Mutating a nanobody against a bacterial coiled-coil protein

The target was a bacterial coiled coil domain-containing protein, possibly represented here by just one domain. The binder was a nanobody of 113 residues, numbered sequentially along its chain rather than by an antibody convention.

Target sequence: MDKRTEFVEKLSAQMVEWDVQIEQLRDKAEASSAEEKFDYAQTIDALQLKRDQAAKKLQGIAMASEDEWKDMKDGAEQIWSEVKTFFRETIVKTQ

Starting nanobody: QVQLQESGGGLVQAGGSLRLSCAASGNTGRILAVGWYRQAPGKEREFVAAITISGRTFYADSVKGRFTISRDNAKNTVYLQMNSLKPEDTAVYYCASYWHKYWGQGTQVTVSS

Computed backbone of the complex, before any changes:
Amino acid sequence: MDKRTEFVEKLSAQMVEWDVQIEQLRDKAEASSAEEKFDYAQTIDALQLKRDQAAKKLQGIAMASEDEWKDMKDGAEQIWSEVKTFFRETIVKTQ
Amino acid sequence: QVQLQESGGGLVQAGGSLRLSCAASGNTGRILAVGWYRQAPGKEREFVAAITISGRTFYADSVKGRFTISRDNAKNTVYLQMNSLKPEDTAVYYCASYWHKYWGQGTQVTVSS
Repeated sequence: MDKRTEFVEKLSAQMVEWDVQIEQLRDKAEASSAEEKFDYAQTIDALQLKRDQAAKKLQGIAMASEDEWKDMKDGAEQIWSEVKTFFRETIVKTQ
Repeated sequence: QVQLQESGGGLVQAGGSLRLSCAASGNTGRILAVGWYRQAPGKEREFVAAITISGRTFYADSVKGRFTISRDNAKNTVYLQMNSLKPEDTAVYYCASYWHKYWGQGTQVTVSS
């Protein structure tokens, strides 16, 4: 029933989806040529960086005071939307 | 806005060595993944070697054991050390980054027999 807990769980579930997408790219890279492995590695590095930046934001929300986290909510939703778009567009570039 | 510039090409006899440089500017301080490619006249461009942001290296089978890629982060420069050069290594060598968005102008390597 805690609104912050529900919000953190929602964002965390999306991060799990991003982690799955990264692992799928690692699996594809295993069977690929050296050039293709490099192309996958570039994409994986970029996605990992964005995912880690999102994780830092989520940690900040989880550790904030009640008043502070409410002020951070809209910014976090925008960051999650931007990261979701980044994942989609960057994975398309690799394919 | 990143700019890449190759240098270090030239004429060398078979069995010799050259070191190519790929200097990055315009977005200094950011570590870049860099790939080296080459194209001989009348042939398709081919992958040679690459280094990722994390420092992993990749090599085409034709250059393994002879070429070594490395990076100097302080200078924003990637190096390709080419040893035991063969006439078939003759090509224009390009460096590229950012999923092939940025390319250097190329540097000619000519290996005579």

The site on the target was helical. One stretch supplied Ala34, Glu35, Lys37, Phe38, Asp39, Ala41, Gln42, Thr43, Asp45 and Ala46, and another supplied Thr90, Lys93 and Thr94. All structures and changes in binding were computed, not measured.

In the starting model, binder Ala33 in CDR1 lay against target Phe38 and Gln42, and Ala50, Thr52 and Phe58 in CDR2 also gathered around Phe38. Framework Phe47 rested on target Ala34 and Glu35. Binder Trp99 in CDR3 packed against target Gln42, Ala46 and Thr90 and hydrogen-bonded to Thr43. Every mutation below was made in the binder, and each variant was compared with the parent sequence, the best design up to that point.

1. The Ile53Leu substitution greatly reduced predicted affinity for the target. Ile53, in CDR2, had only grazed target Asp45, yet the variant could not be placed reliably on the target. Leucine is the same size as isoleucine and differs only in branching, so this slight contact did not explain so large a loss. The parent sequence was kept.

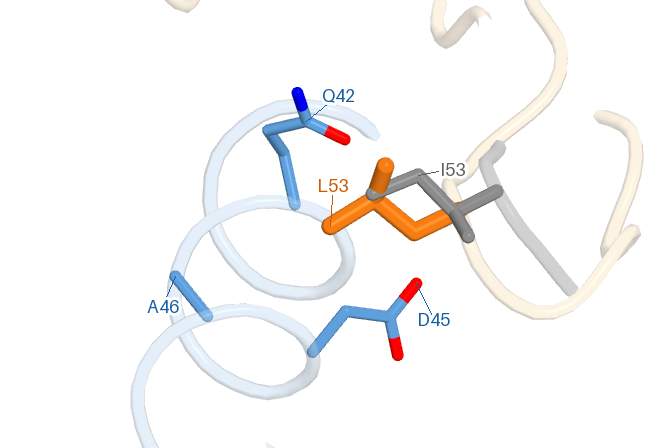
Ile53Leu near target Gln42, Asp45 and Ala46, with the old side chain in gray, the new one in orange and target residues in blue. In every panel, a dashed line is a polar contact in that particular model; the text counts only contacts that most of the models share.

2. Gly35Met likely made the nanobody a much looser binder than the parent sequence. Gly35, in CDR1, had sat at the edge of target Phe38, and the variant gave no dependable model of the complex. Having no side chain, glycine may have left room that the target ring needed and that methionine filled. The mutation was discarded.

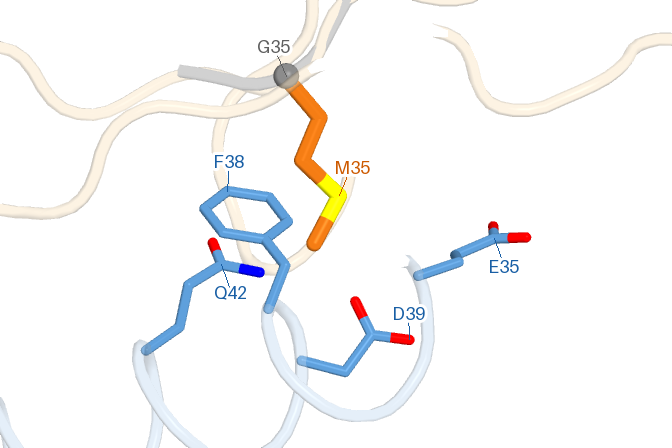
Gly35Met laid onto the parent's pose, with target Glu35, Phe38, Asp39 and Gln42.

3. For Ala33Tyr/Ala50Pro/Phe58Tyr/Tyr59Ala, predicted binding worsened sharply. Binder Ala33, Ala50 and Phe58 had all packed against target Phe38, while Tyr59 in CDR2 had brushed target Ala34. No convincing binding mode remained. Crowding around Phe38 or backbone strain from proline were plausible causes, but no single mutation could be blamed, and none was retained.

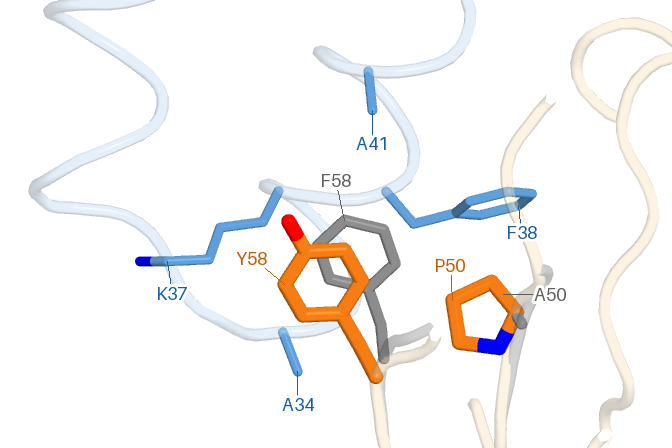
Phe58Tyr and Ala50Pro laid onto the parent's pose, with target Ala34, Lys37, Phe38 and Ala41.

4. Once His100Arg was made, the modelled interaction with the target was strengthened. His100, in CDR3, had made only marginal contact with target Asp39, whereas arginine formed salt bridges with both Glu35 and Asp39. Its length and persistent positive charge suited these acidic residues, which lay about a helical turn apart, and probably outweighed the loss of packing between binder Trp99 and target Thr90. This variant became the parent sequence.

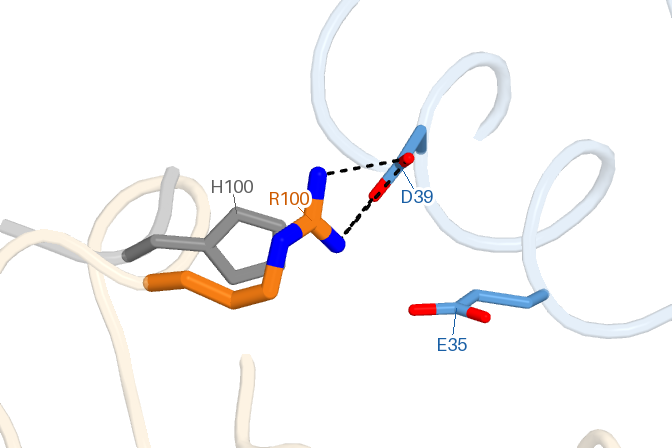
His100Arg with target Glu35 and Asp39.

5. Were the binder to take on Ala33Leu/Gly35Phe/Tyr59His/Tyr98Leu, the expected result would be a severe loss of binding. The variant had no well-defined position on the target. Tyr98, in CDR3, had lacked a steady contact and Tyr59 had been peripheral, but the other mutations enlarged small residues beside target Phe38. Crowding there would agree with the Gly35Met result, although the effects were not separated. The parent sequence stood.

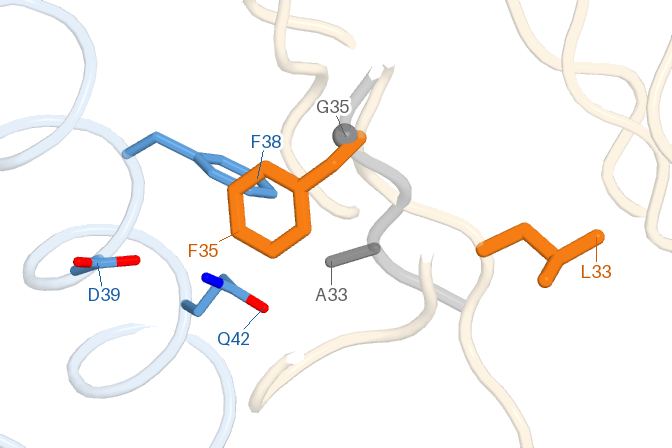
Ala33Leu and Gly35Phe laid onto the parent's pose, with target Phe38, Asp39 and Gln42.

6. In the Ile51Met variant, the predicted interaction with the target was essentially unaffected. Both residues at this CDR2 position made only glancing contact with target Phe38. Exchanging one hydrophobic side chain for another apparently mattered little so far from the target, and Ile51 was kept.

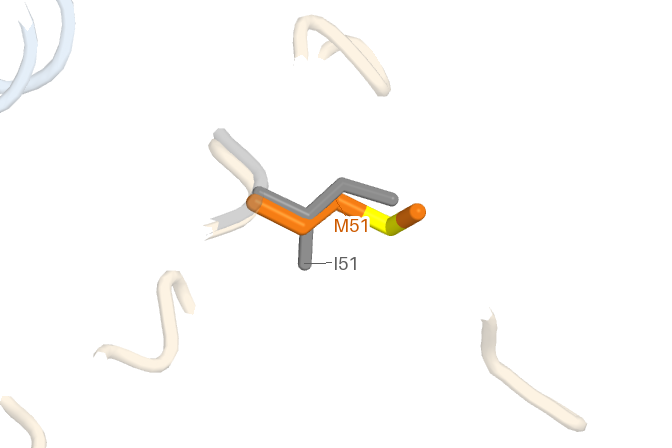
Ile51Met, with no target residue close enough to be drawn.

7. The Phe58Gln substitution reduced computed affinity for the target. Phe58, in CDR2, had packed against target Lys37, Phe38 and Ala41. Glutamine still reached Lys37 and Phe38 but traded Ala41 for Ala34, and binder Trp99 gained a backbone hydrogen bond to target Gln42. A flexible polar side chain was probably a poorer cover for this largely nonpolar patch than a flat ring, so the parent sequence was kept.

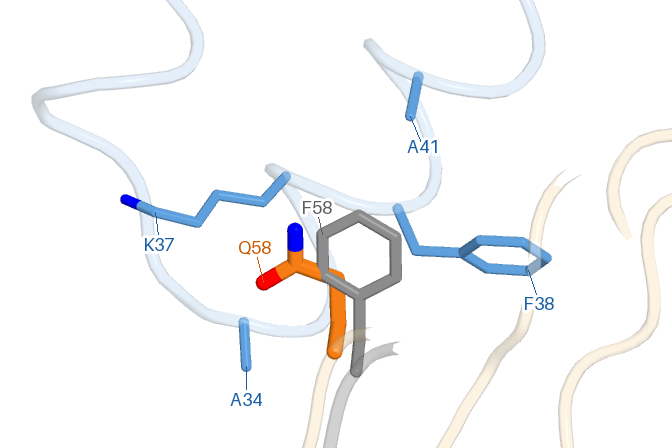
Phe58Gln with target Ala34, Lys37, Phe38 and Ala41.

8. Tyr98Asn likely made the nanobody a tighter binder than the parent sequence. Tyr98 had held no steady contact, and asparagine itself only brushed target Gln42. Its neighbor Trp99, however, now packed against target Ala46 and Thr90. The benefit therefore seemed indirect, with the smaller polar residue perhaps letting CDR3 seat the tryptophan better. The new parent sequence carried Tyr98Asn/His100Arg.

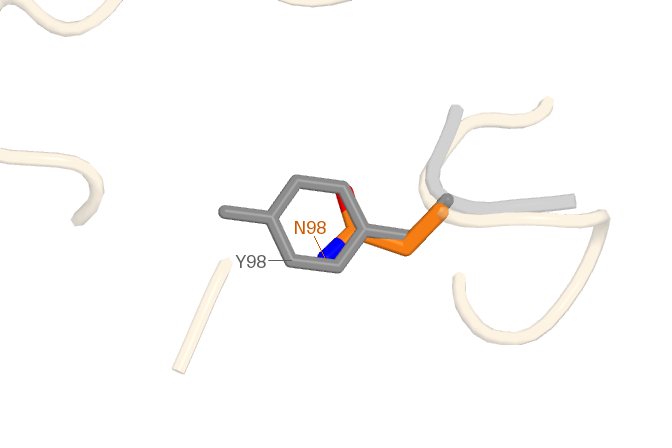
Tyr98Asn, with no target residue close enough to be drawn.

9. With Ser54Thr, predicted binding held steady. Ser54, in CDR2, had hydrogen-bonded to target Asp45. Threonine kept the hydroxyl group but scarcely reached the aspartate, while binder Ile53 moved in to pack against it. The lost bond and the new packing may have offset each other, and the mutation was not adopted.

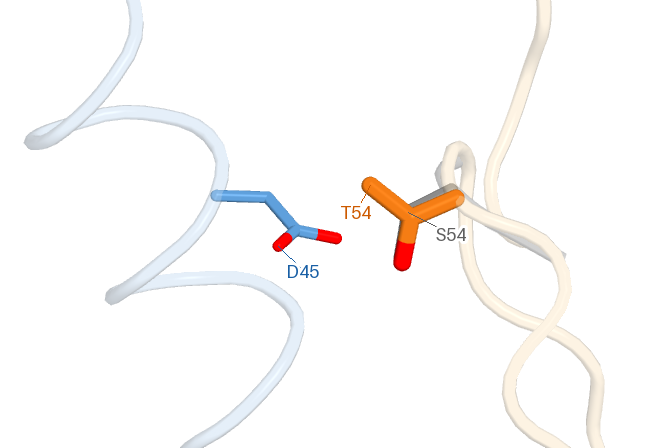
Ser54Thr with target Asp45.

10. Once Ala33Gly was made, the modelled interaction remained about as strong as in the parent sequence. Removing the methyl group gave up most of the contact with target Phe38 and Gln42, and binder Trp99 lost its packing on target Ala46. In apparent compensation, binder Leu32 settled against Gln42 and Ala46, and binder Asn98 formed a backbone hydrogen bond to Gln42. The parent sequence was unchanged.

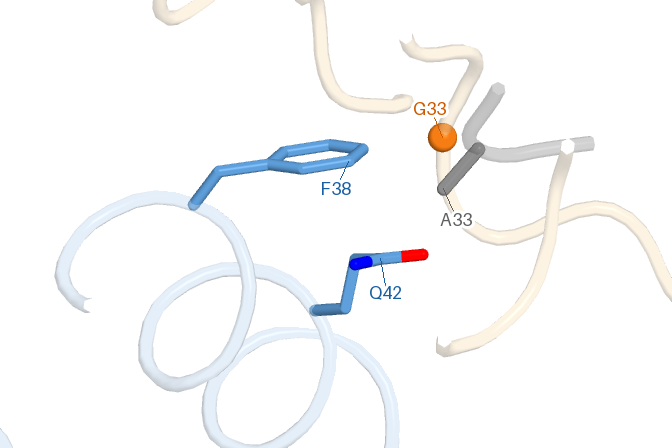
Ala33Gly with target Phe38 and Gln42.

11. Were the binder to take on Ile53Tyr/Ser54Asn/Trp99Tyr/Arg100Asn, the predicted result would be a loss of binding. Tyr53 packed against target Asp45, but Asn54 lost the hydrogen bond to it. Trp99 had spanned target Gln42, Thr43, Ala46, Thr90 and Lys93, whereas the smaller Tyr99 held only Gln42, through packing and a hydrogen bond to its backbone. Uncharged Asn100 gave up the salt bridge to target Asp39. The CDR3 losses offered a reasonable explanation, though none was tested alone, and the variant was set aside.

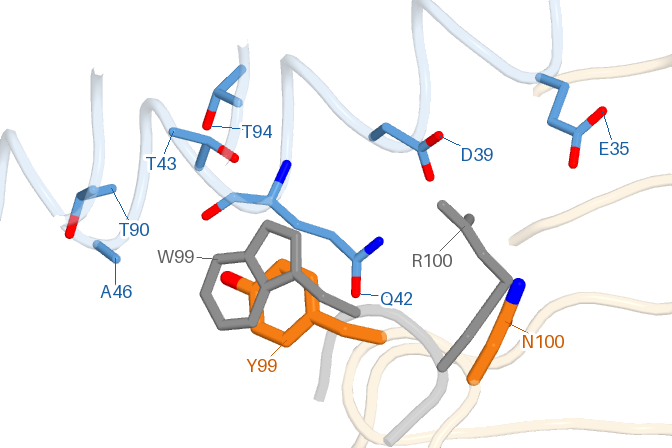
Trp99Tyr and Arg100Asn with target Glu35, Asp39, Gln42, Thr43, Ala46, Thr90 and Thr94.

12. In the Tyr59Phe variant, computed binding was largely unaffected. Either aromatic residue made only fleeting contact with target Ala34, which suggested that the tyrosine hydroxyl contributed little to the interface. Tyr59 stayed in the parent sequence.

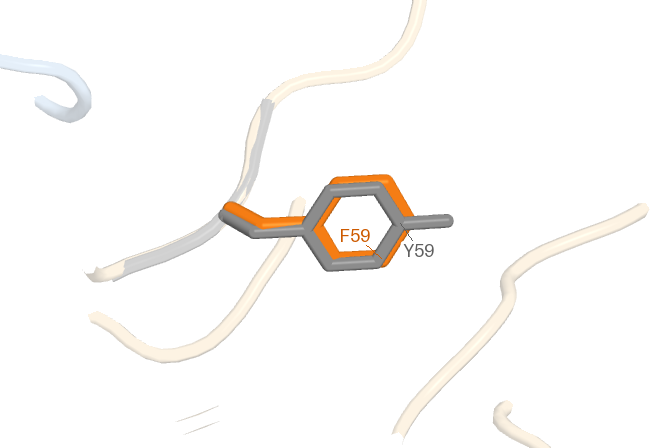
Tyr59Phe, with no target residue close enough to be drawn.

13. The Val34Thr substitution lowered predicted affinity for the target. Both residues at this CDR1 position lay at the fringe of target Phe38, and binder Ile53 even gained packing on target Asp45, so the contacts did not account for the loss. Threonine resembles valine in shape but is polar, and may have disturbed the nanobody's own packing. Val34 was retained.

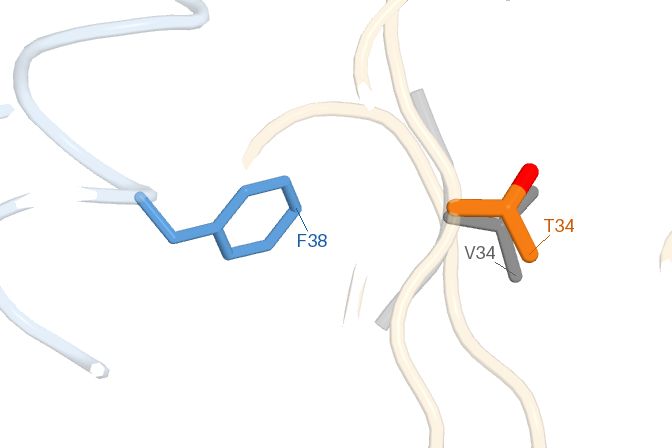
Val34Thr with target Phe38.

14. Ala33Phe likely made the nanobody a far looser binder than the parent sequence. Phenylalanine packed against target Phe38 and Gln42, just as alanine had, so its bulk brought no new partners. The ring was probably too large for the space. This reading fitted the tolerance of glycine here and the poor results of the combinations containing tyrosine or leucine at this position. The mutation was dropped.

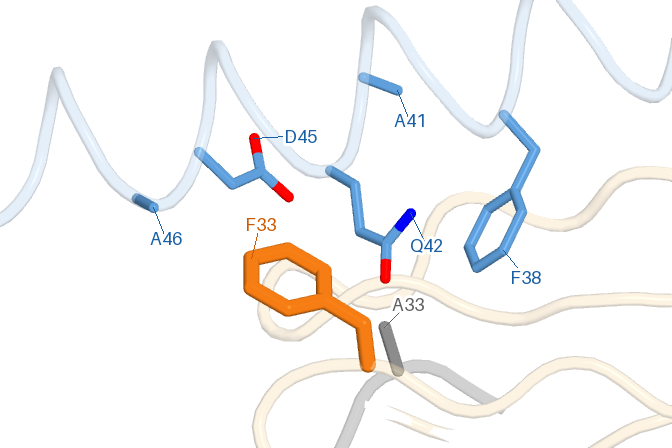
Ala33Phe with target Phe38, Ala41, Gln42, Asp45 and Ala46.

15. With Ala50Asn, predicted binding worsened greatly. The methyl group of Ala50 had rested on target Phe38, and the variant could not be modelled on the target with confidence. A larger, polar amide was presumably ill suited to a tight space against an aromatic ring. The parent sequence was kept.

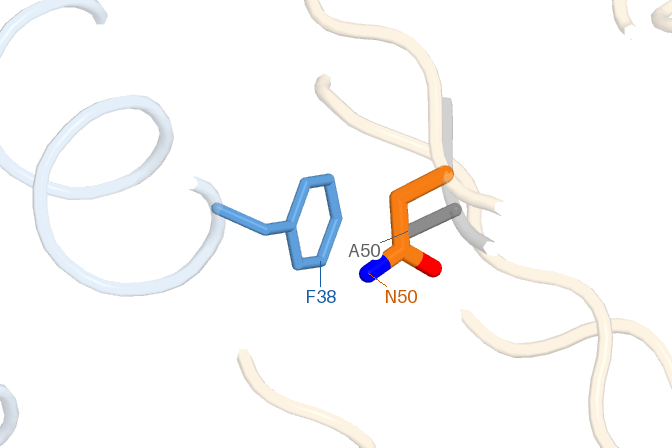
Ala50Asn with target Phe38.

16. Once Thr28Val/Ala33Gly/Ile53Ser/Ser54Thr was introduced, the modelled interaction was strengthened. Position 28, in CDR1, had no steady contact before or after, and Ser53 lost isoleucine's slight contact with target Asp45. Gly33 brought the same rearrangement as it had alone: binder Leu32 packed against target Gln42 and Ala46, Asn98 made a backbone hydrogen bond to Gln42, and Trp99 left Ala46. This time Thr54 hydrogen-bonded to Asp45, perhaps helped by its smaller neighbor. Ala33Gly and Ser54Thr had each been neutral and the other mutations were never tested singly, so the gain could be assigned only to the set, which was carried forward.

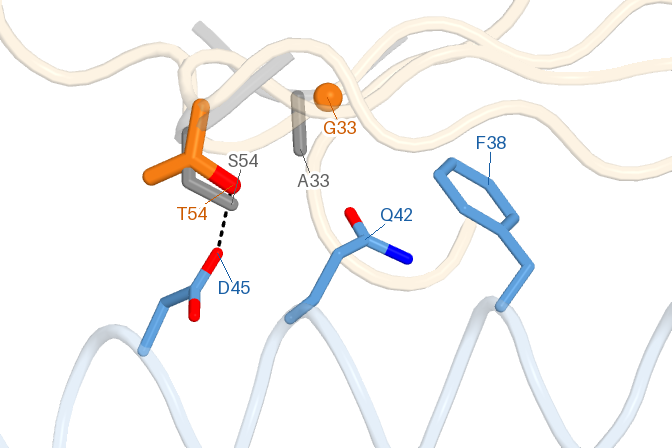
Ala33Gly and Ser54Thr with target Phe38, Gln42 and Asp45.

The best design overall was Thr28Val/Ala33Gly/Ile53Ser/Ser54Thr/Tyr98Asn/His100Arg. It was predicted to bind far better than the starting nanobody, although confidence in its modelled interface was only moderate.

Final nanobody: QVQLQESGGGLVQAGGSLRLSCAASGNVGRILGVGWYRQAPGKEREFVAAITSTGRTFYADSVKGRFTISRDNAKNTVYLQMNSLKPEDTAVYYCASNWRKYWGQGTQVTVSS

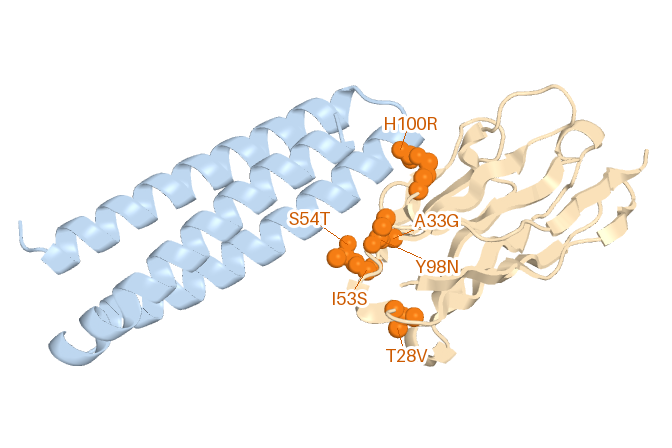
The final complex, with the target in pale blue, the binder in pale orange and side chains that differ from the start as orange spheres.

For this target, the predictions favored a close fit around Phe38, with binder Ala50 and Thr52 against the ring, an aromatic Phe58 covering it along with Lys37 and Ala41, and room left by glycine at 35 and glycine or alanine at 33. On either side, binder Phe47 rested on target Ala34 and Glu35, and Leu32 on Gln42 and Ala46. In CDR3, they favored asparagine over tyrosine at 98, a broad tryptophan at 99 reaching from target Asp39, Gln42 and Thr43 to Thr90 and Lys93, and a positively charged arginine at 100 facing Glu35 and Asp39. Serine or threonine at 54 could supply a hydrogen bond to target Asp45.

The predictions disfavored added bulk at binder positions 33 and 35, polar replacements for Val34, Ala50 and Phe58, and, for reasons that remained unclear, leucine at 53. Above all, they favored leaving space for target Phe38 while pairing its acidic neighbors with a positive charge.